Side-chain changes in a minibinder against peptide deformylase

The starting design was a helical minibinder of 79 residues, modelled with three helices lying against peptide deformylase from Borreliella burgdorferi.

Target sequence: MEMVFYPNDLLRVKTKQIENIDDKIRDYAKKMIELMDISGGVGLAAPQVGLDLALFVVRENKMARPLVFINPSIIETSYEFSSYKEGCLSIPGVYYDLMRPKAVVINFHDENGKSFTIENSDFLARIIQHEMDHLNGVLFIDYYEEKLKNKLLKPYMRERGLKAK

Starting design: MDIIEVFNEIMKHLNQRQRKIFNLAYHELMFSGDFDEALEVLEKRLNKRELKRIKKFLKQLFKQYKKDQKRKKKKKKKQ

All structures and shifts in binding described here were computed, and none was confirmed by measurement.

The binder's first helix set F7, N8 and M11 against the target's F81. Its second helix crossed the target strand running from Y96 to M99, where binder residues N23 and H27 hydrogen-bonded to the backbone. Its third helix formed salt bridges with the target's E145 and K147.

The first mutant combined E9K, K20R and Y26F. Of the old residues, only Y26 had a steady partner, the target's M99. Due to these changes, the predicted interaction was undermined. F26 still lay against M99, but the binder's H27 no longer packed there. Losing the tyrosine hydroxyl may have shifted the fit, although the other changes could have contributed.

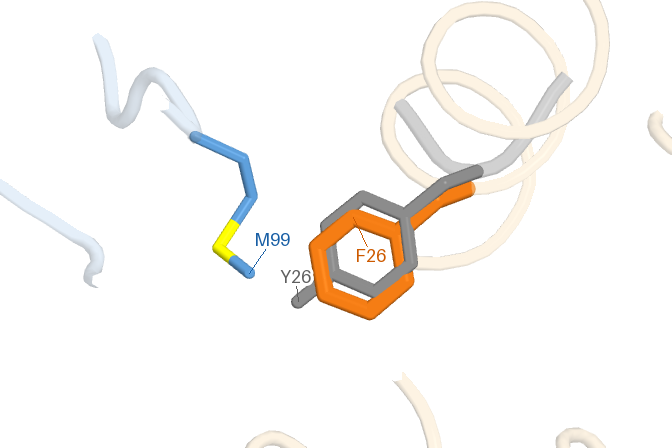
Y26F beside target M99, with the old side chain gray, the new one orange and the target's residues blue. The close-ups each come from a single predicted structure, whose polar contacts are dashed; a bond that most other predictions lack is treated as absent in the text.

R19E and N23S, both in the second helix, replaced an arginine that grazed target Y79 and an asparagine bonded to the backbone of target M99. The modelled interaction with this variant suffered. E19 only brushed target F81, and S23 had no stable contact, probably because serine is too short to reach the strand.

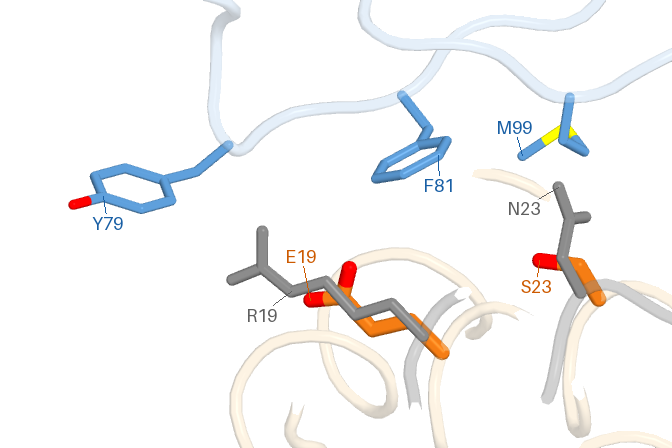
N23S and R19E with target Y79, F81 and M99.

Next came N8I, E37W and V41R. N8 had rested on target E80 and F81 and bonded to the F81 backbone, while E37 paired with target K147 and V41 leaned on target E145. The binder was predicted to hold the target far less firmly, and could not be placed reliably. Isoleucine cannot supply that hydrogen bond, nor tryptophan that salt bridge, so either loss may have mattered.

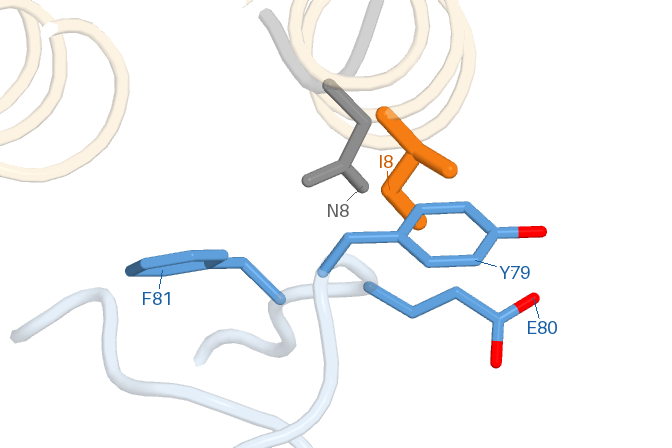
N8I with target Y79, E80 and F81.

L24D and K44N altered a leucine lying on target Y144 and a lysine paired with target E145. Due to this pair, the computed interaction was severely undermined, leaving no dependable binding geometry. Adding an acid and removing a base near a glutamate would plausibly cause repulsion.

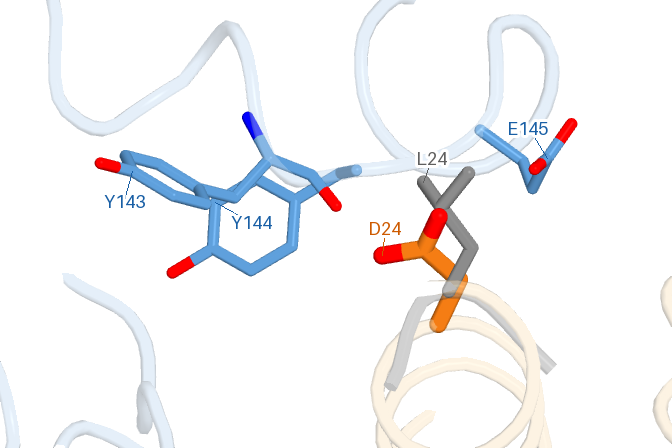
L24D with target Y143, Y144 and E145.

L24D was also tried with F31L, which replaced a ring nestled against target Y96, L148 and K151. The predicted interaction suffered greatly, and the binder's position was uncertain. Suspicion falls on the shared aspartate, a charge where hydrophobic packing had been, though it was never tested alone.

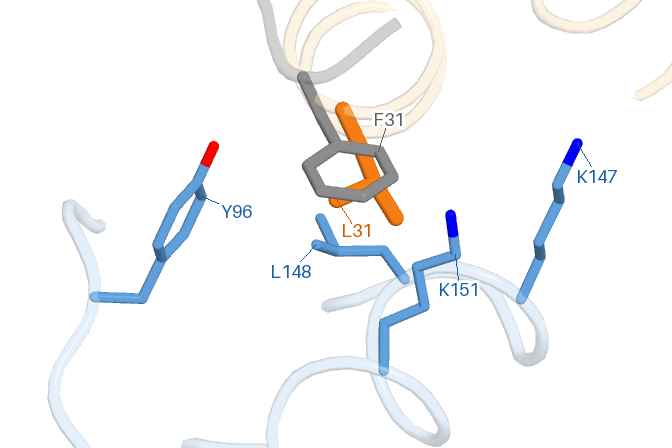
F31L, laid onto the earlier design's pose, with target Y96, K147, L148 and K151.

F7L and H27Q changed a phenylalanine spanning target F81 and M99, and a histidine that touched target L98, M99 and Y144 while bonding to the M99 backbone. With both, the binder was expected to hold much less firmly. No trustworthy arrangement emerged, perhaps because neither replacement offers a flat ring for packing.

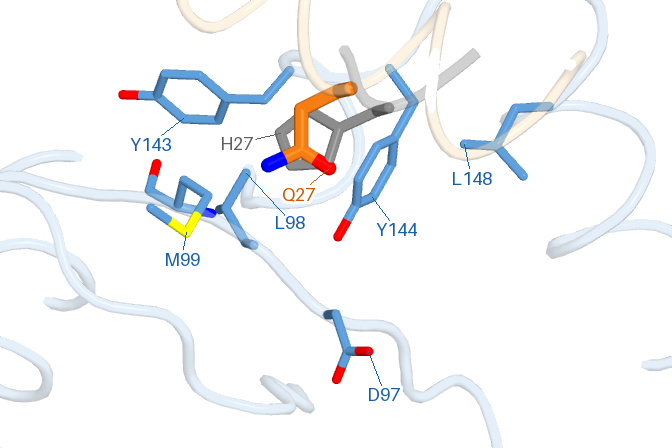
H27Q with target D97, L98, M99, Y143, Y144 and L148.

M11S and H27F replaced the same histidine and a methionine resting on target F81. These changes badly undermined the modelled interaction, and the complex was ill defined. Phenylalanine keeps a ring but cannot make histidine's hydrogen bond, and serine gives up most of methionine's surface, so both are plausible causes.

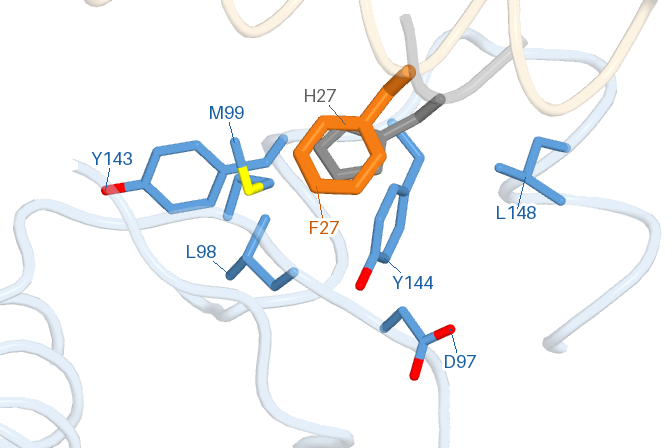
H27F with target D97, L98, M99, Y143, Y144 and L148.

K12P and L24M changed a first-helix lysine with no lasting target contact and the leucine on target Y144. The predicted interaction benefited, and this became the best design so far, carrying both changes forward. M24 reached target E145 as well as Y144, suggesting that a longer, flexible, uncharged side chain suits this spot. P12 made no steady contact, but proline can reshape a helix and may have played a part.

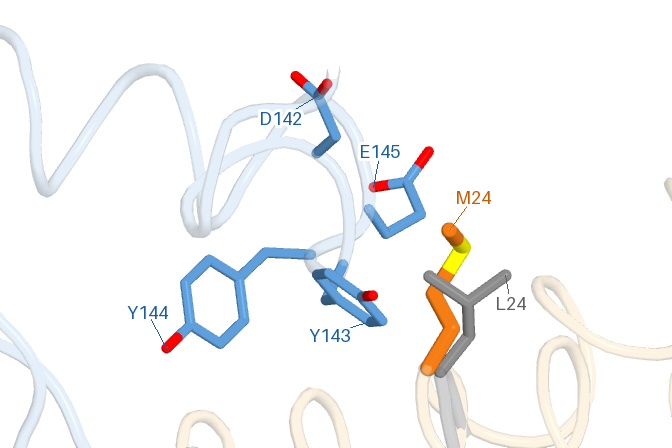
L24M with target D142, Y143, Y144 and E145.

On that background came F7Y, R19Y and M30F. F7 had sat against target F81 and M99, while R19 and M30 only skimmed target Y79 and Y96, respectively. In the prediction, the binder held far less firmly. Yet Y7 kept its partners, Y19 settled on target F81, F30 grazed target Y96 and D97, and the binder's F31 gained a backbone hydrogen bond to Y96. The contacts do not explain the loss.

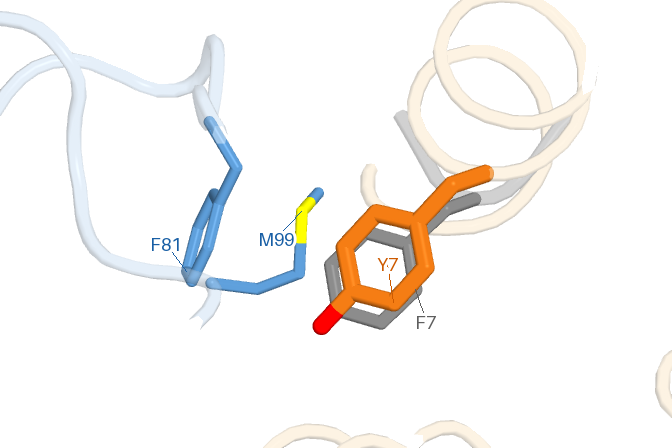
F7Y with target F81 and M99.

N23W and R45N replaced the asparagine bonded to target M99 and a third-helix arginine that by now scarcely met target E145. Due to these changes, the computed interaction was strongly undermined, with no reliable placement. Tryptophan was probably too bulky for a position so close to the target's backbone.

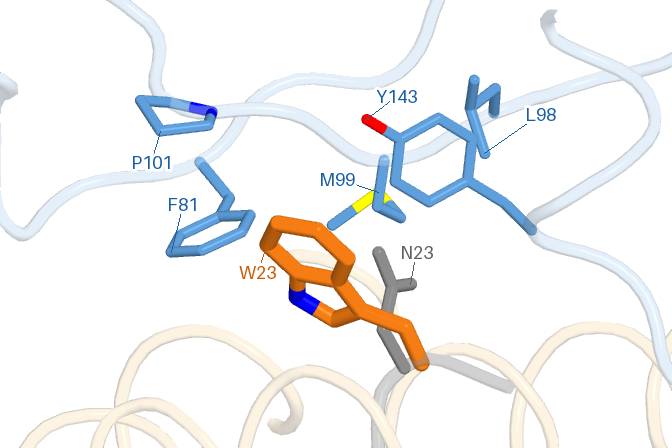
N23W with target F81, L98, M99, P101 and Y143.

I4L and E28V changed an isoleucine lightly touching target F81, S83 and M99, and a glutamate near the like-charged target E145. The predicted interaction was essentially unaffected, and neither change was kept. L4 packed against target M99 and V28 against E145 and L148, but the binder's K44 lost its salt bridge to E145, so gains and losses may have cancelled.

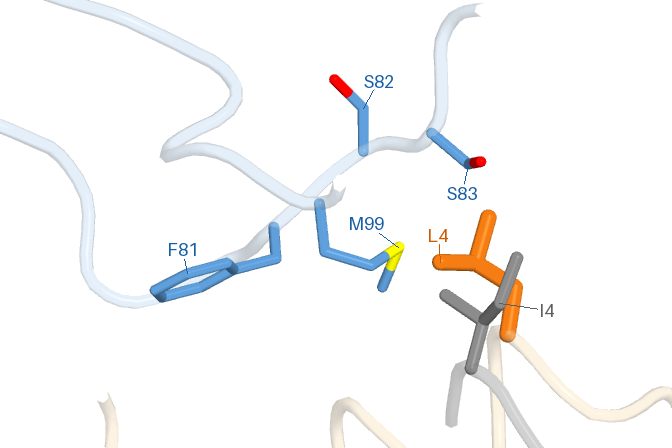
I4L with target F81, S82, S83 and M99.

F7K and N23L exchanged the ring on target F81 and M99 and the amide bonded to the M99 backbone. With them, the modelled binder held much less firmly and found no convincing position. Putting a charge on a hydrophobic patch and a hydrocarbon opposite a polar backbone group likely mismatched both sites.

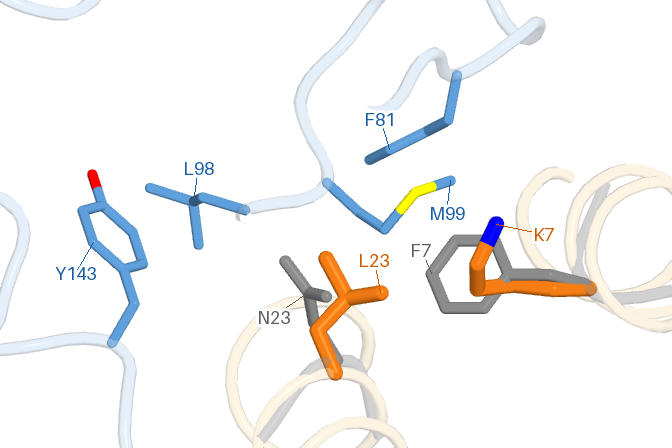
N23L and F7K with target F81, L98, M99 and Y143.

N23W, Y26W and V41R altered the asparagine and tyrosine on target M99 and the valine on target E145. Together they heavily undermined the predicted interaction, and the binding mode was unresolved. Two tryptophans a helical turn apart may have crowded the strand.

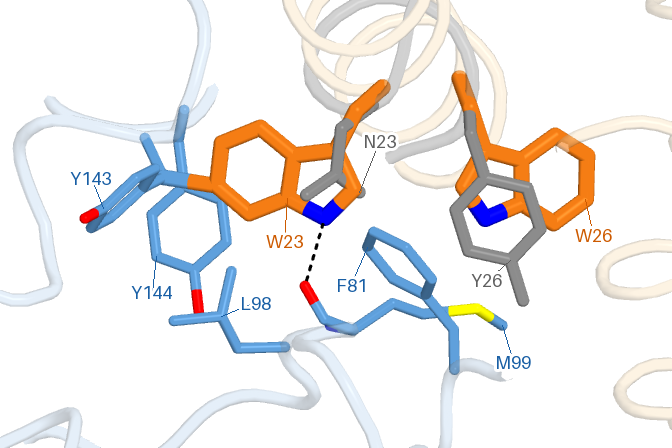
N23W and Y26W with target F81, L98, M99, Y143 and Y144.

K20H, E28T and F31D all lay in the second helix. K20 had no steady partner, E28 sat near target E145, and F31 rested on target Y96, L148 and K151. The computed interaction benefited, and all three changes passed into the best design so far. H20 packed against target Y143, and T28 lightly touched E145 and L148. D31 stayed against L148 and K151, hydrogen-bonded to Y96 and formed a salt bridge with K151. Better charge matching and the added packing probably outweighed the loss of the bridge from binder K44 to target E145, though no single change can be credited.

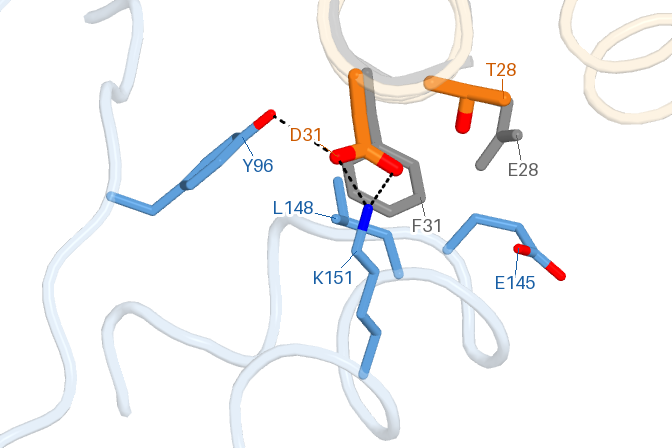
F31D and E28T with target Y96, E145, L148 and K151.

N8F, Y26E and E37R then replaced the asparagine bonded to target F81, the tyrosine on target M99 and the glutamate paired with target K147. The binder was predicted to hold far less firmly, and its placement was doubtful. Each change had a likely cost: a lost hydrogen bond, a charge against methionine, and arginine facing lysine.

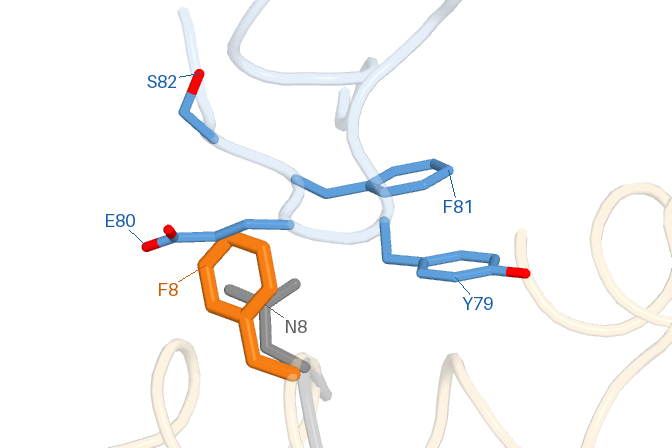
N8F, laid onto the earlier design's pose, with target Y79, E80, F81 and S82.

Y26L and M30H changed the tyrosine on target M99 and a methionine now without steady target contact. Due to this pair, the modelled interaction was sharply undermined. L26 still met M99 and H30 brushed target Y96 and D97, but the binder's D31 lost its hydrogen bond to Y96. The histidine may have disturbed that bond, or leucine may have covered M99 less well than a ring.

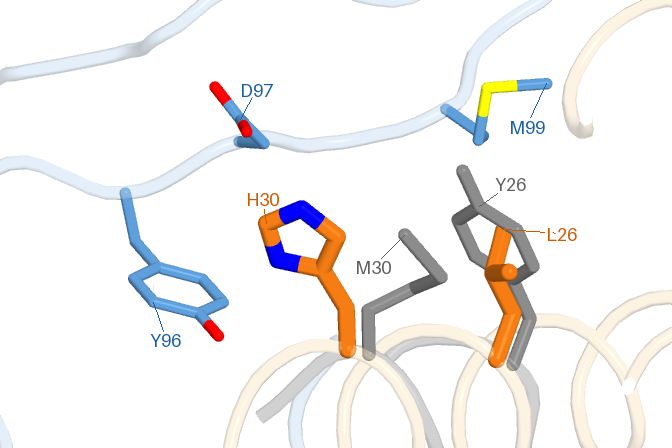
Y26L and M30H with target Y96, D97 and M99.

R19Y and Y26Q replaced an arginine that now lay against target Y79 and the tyrosine on target M99. The predicted interaction suffered greatly. Y19 moved onto target F81 and the binder's D31 gained packing against target Y96, but Q26 hardly reached M99. Thinner cover over that methionine is a reasonable explanation, though losing the Y79 contact may also have counted.

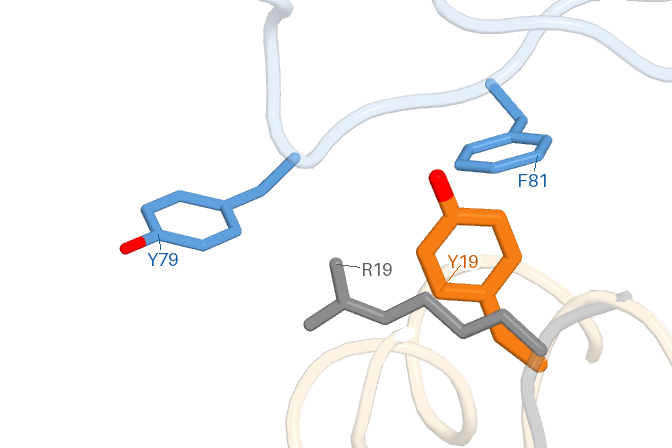
R19Y with target Y79 and F81.

The best design overall carried K12P, K20H, L24M, E28T and F31D. It was predicted to bind far better than the starting design, with a confidently modelled interface.

Final design: MDIIEVFNEIMPHLNQRQRHIFNMAYHTLMDSGDFDEALEVLEKRLNKRELKRIKKFLKQLFKQYKKDQKRKKKKKKKQ

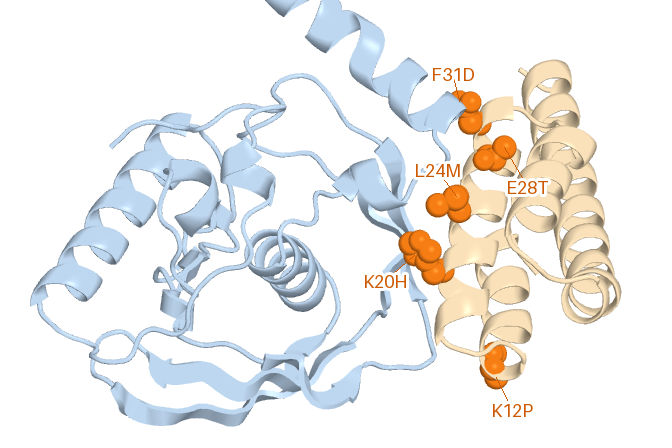
The whole final complex, with the target pale blue, the binder pale orange and the side chains that differ from the start as orange spheres.

The predictions favor a binder that covers the target's F81 and M99 with hydrophobic and aromatic side chains, here F7, M11 and Y26, while compact polar ones, N8, N23 and H27, hydrogen-bond to the backbone at those same residues. Around this core they favor histidine at binder position 20 against target Y143, methionine at 24 against Y144 and E145, and acids at 31 and 37 facing K151 and K147. A neutral residue at 28 fits too, although removing that charge did not always bring a gain. Because the changes came in groups, each preference remains an inference. The predictions argue against charge at binder positions 7, 24 or 26, bulk at 23, replacing the tyrosine at 26, and giving up the hydrogen bonds to the target's backbone.